# Nanobody design against a bacterial thioredoxin domain-containing protein

The target was a bacterial thioredoxin domain-containing protein, or possibly one domain of it.

Target sequence: MRRLPPVTLKMPDGAPFTPDWRRYAVTVVAMLHDSNCHVCRAHCRLYAAAKERLAEWDANLLLVWRGSKVPNGCEGVLDESGAARRAWLDGDAAGVLLVDRNGVVVRHWNASGKGFPSVEEVLAAVKHAVLQCPE

Starting nanobody (VHH): QVQLQESGGGLVQAGGSLRLSCAASGRSIIVRRMGWYRQAPGKERELVATIRGTGITNYADSVRGRFTIARDNAKNTVYLQMNSLNPEDTAVYYCNADIYRSGYPEFEDYWGQGTQVTVSS

The predicted pose of the binder on its target:
């Protein structure tokens, strides 16, 4: 099982941000393209709307944009240099990771060719992961 | 602005019961975990009980079987039913909640001001 190396991301205001995996049973990390990606802009809103359902399963959502800008109407943090993409996505240009409280990737969706997983697919994986590791 | 409002503390005889309440309020918030901690004079703050949105609970050993935590997700309100109270339960009880506010990437811990529970012998 693959443990994510630490990477420092940026808040939209420029402040450093490093995820604290230990706060949640799992974290959904959506590694999006830059602010010009219209599919990504649609998915940022779909995933954000599911945040309360994720929180019921002790899960957080982290939206990570490539480049220096979060699109209007979206939330997230910035992977300006692509360091998190290179360190975390194992060759993918975009994807979604499910990361447990130890920083271990328990599920990986490649979004480069087929788009992003549906909210329901992500929620099902979150529930499965939480039920198999109840602590 | 996020607020945690506690109520229900007071003075009770040993063997008695009290019910604490805590409501989380704020614009566009999501509440993940709610719970109760307590601090007796001269002691460190300690966990009493927590409850998740799914209903999964955790209790300190010292209160298991005597205290019951419950939650109303629609009201973002947590309750602590305290039965068979003894003088060692005397403490300030603090509500705690892990709350998301729009625009922040992480949930944050919020604390109430505390409510005194005093159990006389």
């Amino acid at each position: 099982m693959r443990r994510l190396p630490p990477v420092t991301l940026k808040m939209p205001d420029g402040a450093p941000f490093t995820p604290d995996w230990r706060r949640y049973a799992v974290t959904v990390v959506a590694m999006l393209h830059d602010s010009n990606c219209h599919v990504c802009r649609a998915h940022c809103r779909l995933y954000a709307a599911a945040k309360e359902r994720l929180a019921e399963w002790d899960a957080n959502l982290l939206l990570v944009w490539r480049g220096s800008k979060v699109p209007n109407g979206c939330e997230g943090v910035l992977d300006e240099s692509g360091a998190a993409r290179r360190a975390w996505l194992d060759g993918d240009a975009a994807g979604v990771l499910l990361v447990d409280r130890n920083g271990v990737v328990v599920r990986h969706w490649n979004a480069s060719g087929k788009g992003f997983p549906s909210v329901e697919e992500v929620l099902a994986a979150v529930k499965h992961a939480v039920l198999q590791c109840p602590e | 602005q996020v607020q945690l409002q506690e109520s229900g503390g007071g003075l009770v005889q040993a063997g008695g019961s009290l019910r604490l309440s805590c409501a989380a309020s704020g614009r566009s918030i999501i509440v993940r975990r709610m719970g109760w901690y307590r601090q007796a004079p001269g002691k460190e703050r300690e966990l009493v009980a927590t409850i998740r949105g799914t209903g999964i609970t955790n209790y300190a050993d010292s209160v298991r079987g005597r205290f019951t935590i419950a939650r109303d997700n629609a009201k973002n309100t947590v309750y602590l039913q305290m039965n068979s109270l003894n003088p060692e339960d005397t403490a300030v009880y603090y509500c705690n909640a892990d709350i998301y506010r729009s625009g922040y990437p992480e949930f944050e811990d919020y604390w109430g001001q505390g409510t005194q529970v005093t159990v006389s012998s």

Both chains are numbered sequentially, without an antibody numbering scheme. Nothing was measured: all structures and effects on binding were model predictions.

The site on the target spanned a helix bearing K51, E52, A55, E56 and W57, the following D58 and N60, and nearby R23, Y24 and E75. Target M11, F17 and V77 formed a hydrophobic patch. Each round made substitutions in the best design so far and was compared with it.

## Target D58 and the CDR3 contacts

In round 1, R52K+Y100T left the nanobody a stronger predicted binder and was kept. In CDR2, K52 preserved the salt bridge to target D58, with less packing. In CDR3, Y100 had packed against target K51 and hydrogen-bonded to E75, whereas T100 only grazed K51. Binder Y104 gained a backbone hydrogen bond to K51 and S102 lost its bond to E75, leaving no clear explanation for the gain.

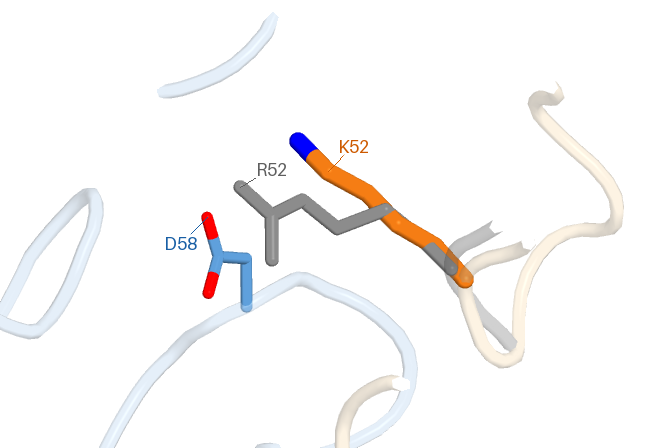
R52K beside target D58, with the old side chain gray, the new one orange and target residues blue. These views use one predicted model apiece and draw its polar contacts as dashes; the text counts only contacts that most of the models share.

Round 2 tested N58K+T100R+F107H, which was computed to be beneficial and carried forward. Binder position 58 had no stable contact before or after. R100, though near the like-charged target K51, formed a salt bridge with E75 and hydrogen bonds to N60 and the L61 backbone. H107 retained the backbone bonds to target R23 and Y24, trading packing on A55 and N60 for another hydrogen bond to Y24. These polar contacts may have outweighed the hydrogen bonds lost at binder G103, Y104 and E106.

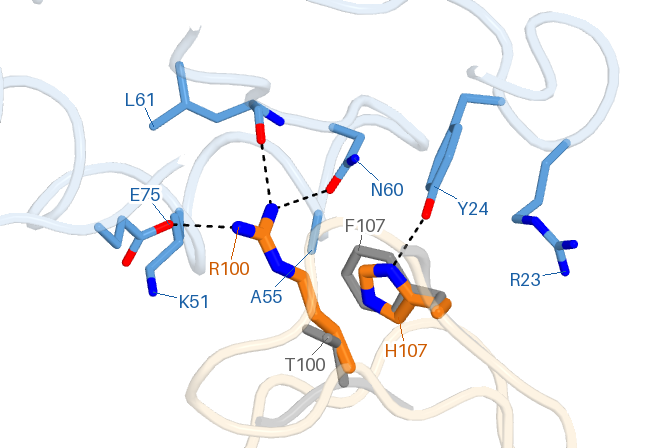
F107H and T100R with target R23, Y24, K51, N60 and E75.

With H107L in round 3, the nanobody was expected to bind far more loosely, so H107 stayed. No reliable binding pose emerged. Histidine and the earlier phenylalanine had both packed against target Y24, suggesting that a flat ring suited this spot better than a branched aliphatic chain.

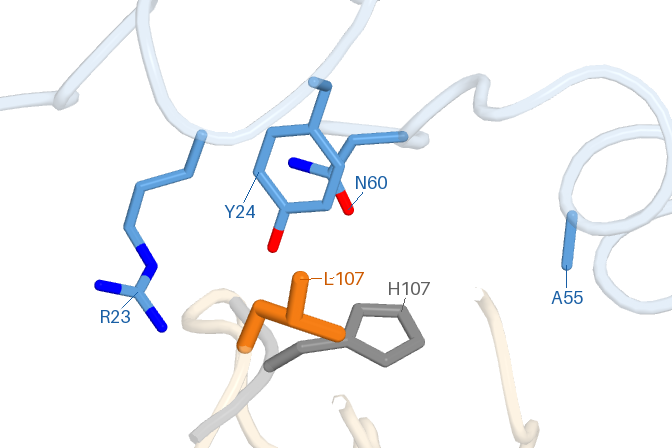
H107L with target R23, Y24, A55 and N60.

## Target E56 and the hydrophobic patch

The G53Y+G103L form in round 4 gripped the target far less tightly in the model and was dropped. Binder G53 had only brushed target E56; Y53 packed against it, but neighbouring K52 lost its salt bridge to D58. L103 lost glycine's faint contact with target M11. Either replacement may have crowded its loop or restricted the backbone.

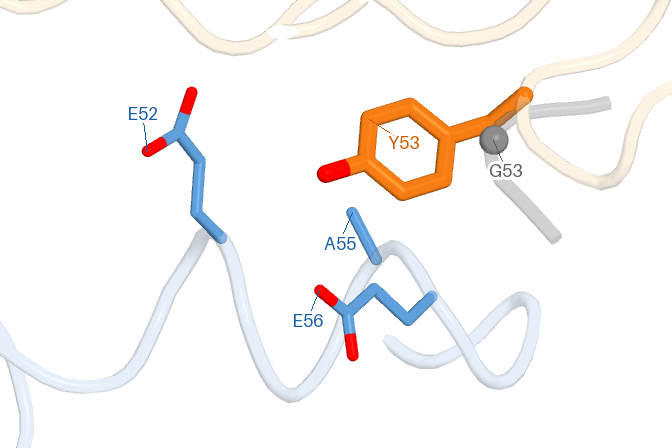
G53Y with target E52, A55 and E56.

In round 5, K52R+T54I was predicted to improve binding, and both were kept. R52 formed salt bridges with target E135 as well as D58. Where T54 had packed only against target E56, I54 also packed against W57 and made a backbone-to-backbone hydrogen bond with E56. Its larger nonpolar surface plausibly suited the tryptophan, though the pair's effects were not separated.

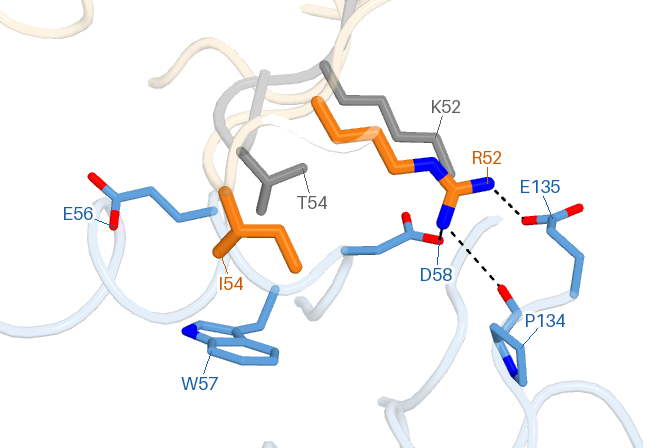
T54I and K52R with target E56, W57, D58 and E135.

Round 6's V31F+P105Y+E106Y made for a much weaker predicted binder and was discarded. Like valine, F31 in CDR1 hardly reached target A55. Y105 kept proline's contacts and added packing and a hydrogen bond at target G76, while Y106 added packing on R23. Binder E108 gained a salt bridge to R23, and R32 lost its packing on A55. These mostly added contacts did not account for the decline.

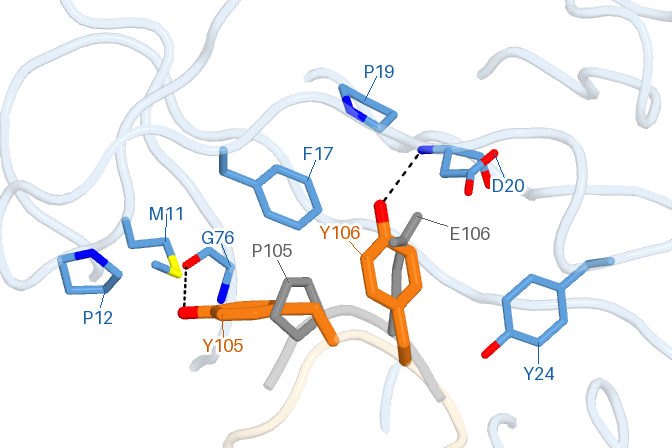
P105Y and E106Y with target M11, F17, D20, Y24 and G76.

For P105A in round 7, the computed effect was inconsequential, and proline was retained. Alanine lost contact with target V77 but still packed against M11 and F17 and kept the backbone hydrogen bond to N60. The proline ring therefore seemed dispensable.

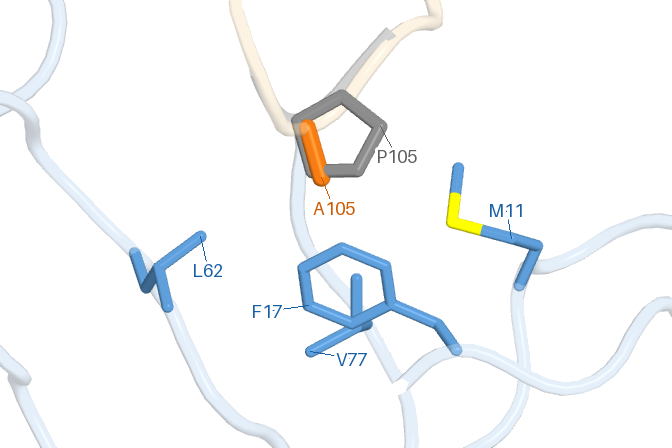
P105A with target M11, F17, L62 and V77.

Given I54T+E106D in round 8, the nanobody bound more loosely in the model, and neither was kept. T54 held the backbone bond to target E56 and the packing on W57, but stopped packing on E56. The shorter D106 still touched target F17, but exchanged packing on Y24 and a bond to the D20 backbone for a hydrogen bond to Y24. Binder H107 lost a hydrogen bond to that tyrosine.

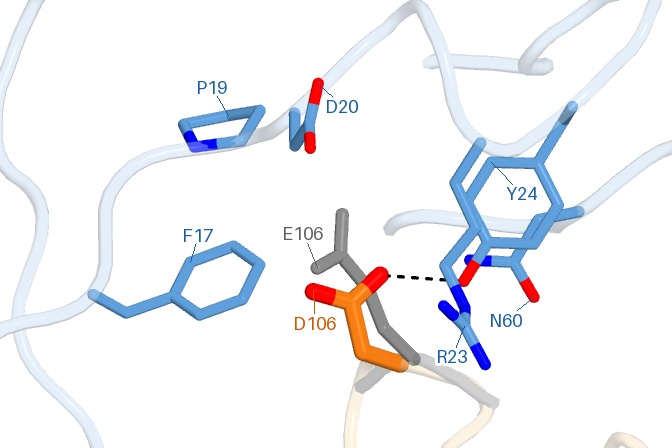
E106D with target F17, D20, R23 and Y24.

Round 9's G53H+P105A form had a far weaker predicted grip and was set aside. It had no dependable pose. Since P105A alone had been neutral, the likelier cause was histidine replacing the glycine beside target E56.

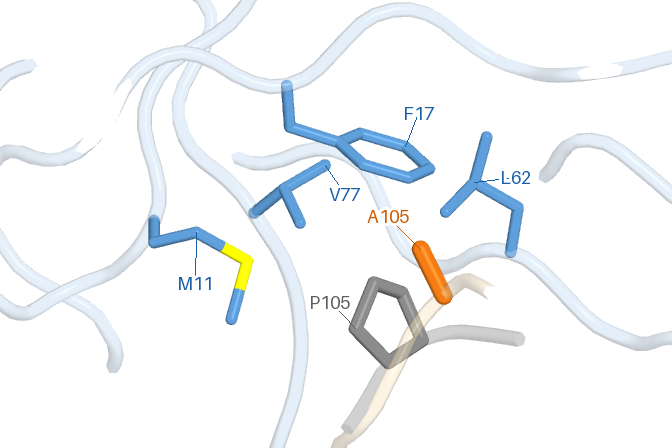
P105A with target M11, F17, L62 and V77, the variant overlaid on the earlier design's pose.

In round 10, E106D alone probably made no difference to binding, according to the model, and E106 stayed. The contacts around target Y24 shifted as in round 8. That pointed to I54T as the source of the earlier loss and supported isoleucine against target E56 and W57.

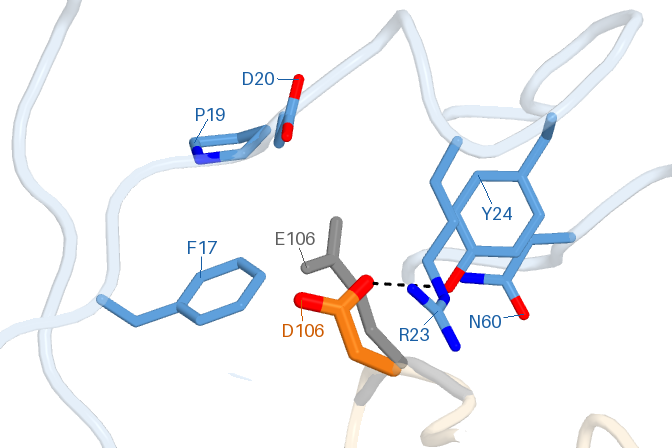
E106D with target F17, D20, R23 and Y24.

## The helix face and its acidic rim

In round 11, I30G+I54S+H107L left a far weaker predicted binder, with no trustworthy pose, and was rejected. It removed the side chains that had packed on target K51 and E52 (I30), E56 and W57 (I54), and Y24 (H107). H107L had been highly damaging alone, so little could be inferred about the other two.

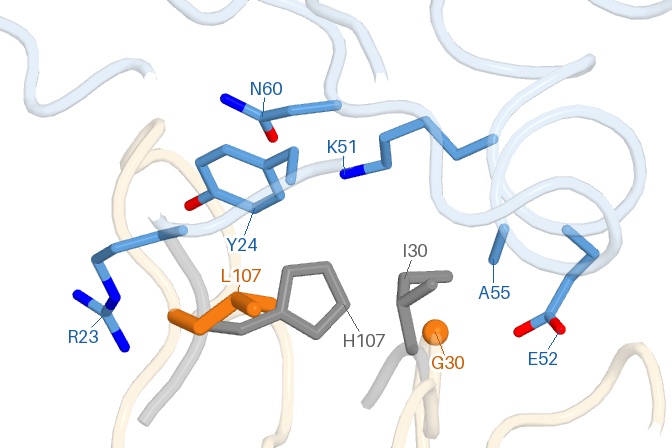
H107L and I30G with target R23, Y24, K51 and E52.

The computed verdict on G53E in round 12 was strongly detrimental, and glycine stayed. Glutamate put a negative charge near target D58. Binder R52 gained packing on D58, but R32 lost its packing on A55 and D58, and I54 on W57. Repulsion may have contributed, but the earlier tyrosine and histidine variants suggested a broader lack of room.

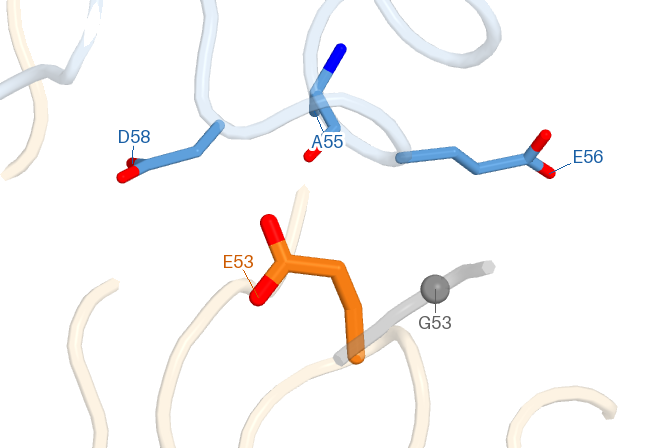
G53E with target A55, E56 and D58.

With I54T+R100Y+E106D in round 13, binding was expected to be much looser, and the variant was dropped. No convincing pose was found. Round 8 had shown a milder loss without R100Y, which implicated replacing arginine: tyrosine could not make its salt bridge to target E75.

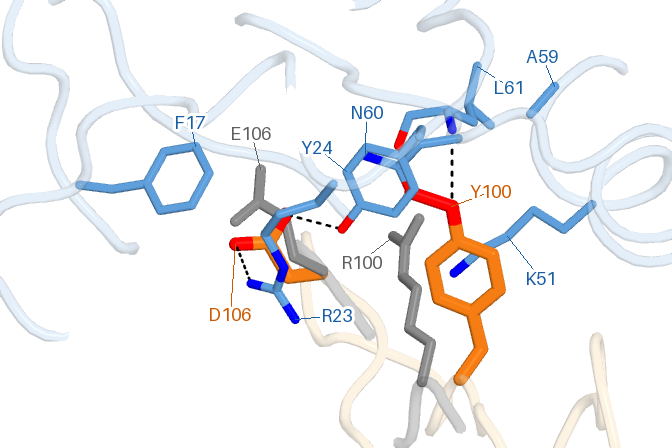
E106D and R100Y with target F17, Y24, K51, N60 and L61.

The R52I form in round 14 gripped more tightly in the model and became the best design so far. Isoleucine gave up the salt bridges to target D58 and E135 and packed against D58 instead, while binder D109 gained a salt bridge to target R23. With binder R32 already paired with D58, a second positive charge there may have been unnecessary.

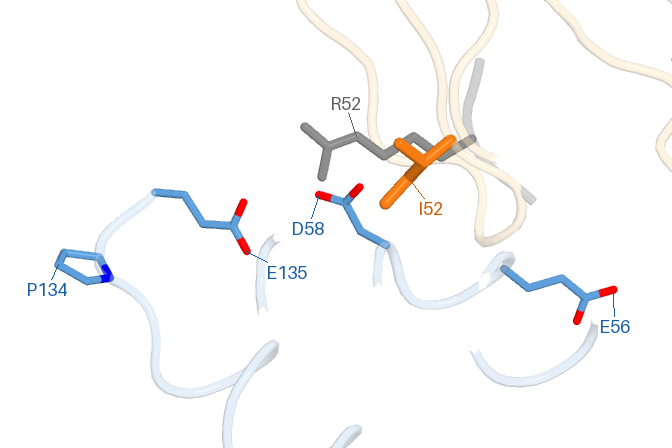
R52I with target E56, D58, P134 and E135.

In round 15, G53D was predicted to impair binding severely and was not kept. Aspartate packed against target E56, bringing like charges together, and binder D109 lost its bridge to R23. Acidic and aromatic replacements had both fared badly, consistent with a need for glycine's small size or backbone freedom.

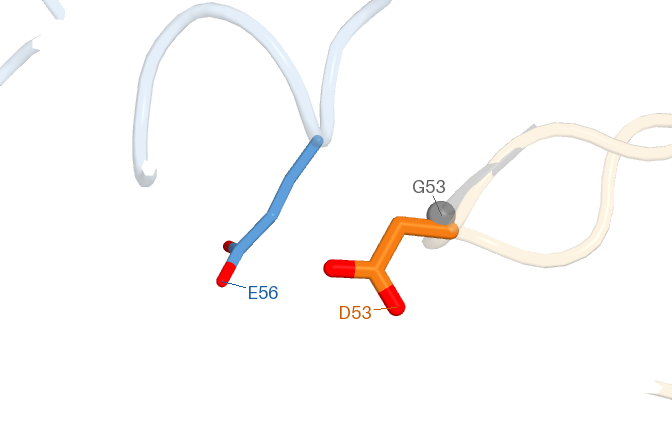
G53D beside target E56.

## Around target N60, Y24 and R23

Round 16's R100F+G103M yielded a much weaker predicted binder and was discarded. F100 packed against target K51, A55 and N60 but lost arginine's polar bonds, and M103 made no lasting contact. Binder D98 lost its salt bridge to target R23 and sat near the like-charged D58, while P105 lost contact with F17. New contacts from binder R33 and I52 apparently did not compensate, and neither substitution could be singled out.

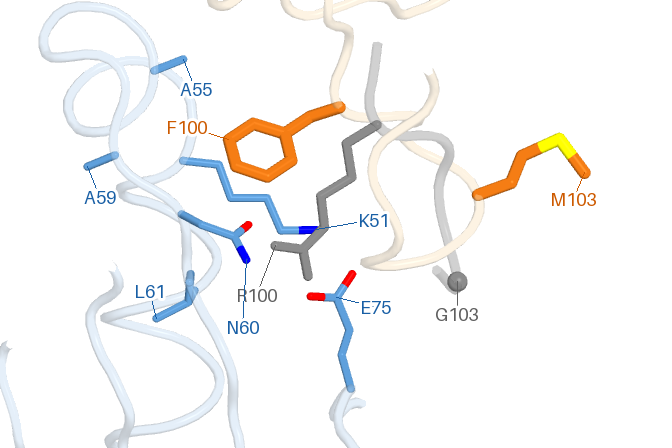
R100F and G103M with target K51, A55, N60, L61 and E75.

In round 17, I52N+E106K+H107W was computed to be highly detrimental and was rejected. It gave no reliable pose. Possible causes were the polar replacement of I52, the bulkier ring at target Y24, and the charge reversal at binder E106, which had hydrogen-bonded to Y24 and the D20 backbone.

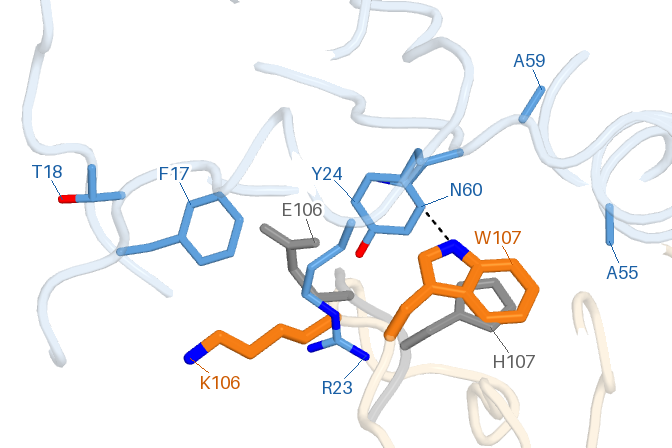
H107W and E106K with target F17, R23, Y24 and N60.

Carrying R32K+D109Y in round 18, the nanobody was expected to bind far more loosely, so both were dropped. The pose was too uncertain to interpret. Binder R32 had formed a salt bridge with target D58, bonded to the R23 backbone and packed against R23, Y24, A55 and D58. Lysine may not have reproduced that network, and tyrosine could not replace D109's salt bridge to R23.

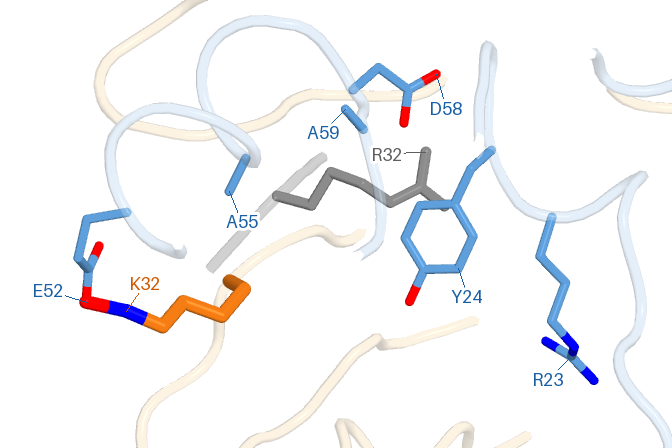
R32K with target R23, Y24, A55 and D58.

## The complex

The best design overall came from round 14 and differed from the start by R52I+T54I+N58K+Y100R+F107H. It was predicted to bind far better, with a confidently modelled interface.

Final sequence: QVQLQESGGGLVQAGGSLRLSCAASGRSIIVRRMGWYRQAPGKERELVATIIGIGITKYADSVRGRFTIARDNAKNTVYLQMNSLNPEDTAVYYCNADIRRSGYPEHEDYWGQGTQVTVSS

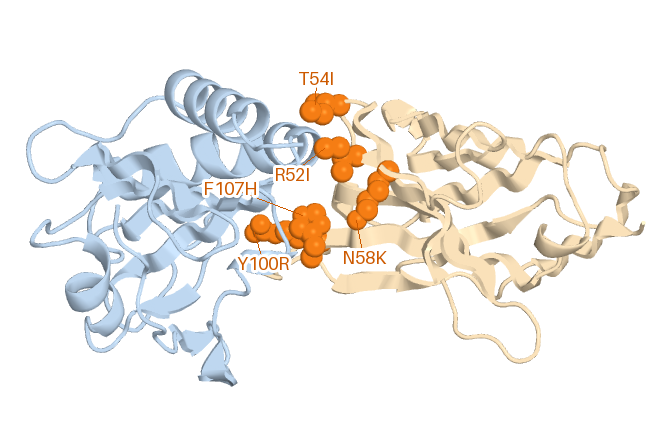
The whole final complex, target pale blue and binder pale orange, with side chains that differ from the start as orange spheres.

## What the target wants

The predictions favored nonpolar packing along the target helix and its rim: binder I30 on K51 and E52, I54 on E56 and W57, and I52 on D58. They also favored complementary charges, with binder R32 at target D58, R100 at E75, and D98 and D109 at R23, although none of these charges was tested alone.

Against target Y24, the models preferred a modest ring such as histidine at binder position 107. Position 105 accepted proline or alanine on the hydrophobic patch, and 106 accepted either acidic residue.

The clearest things to avoid were replacing binder G53 and putting leucine at 107. Returning 54 to threonine, placing aromatics at 100 and enlarging G103 also looked unfavorable, but were seen only in combinations. Extra contacts alone did not ensure better predicted binding.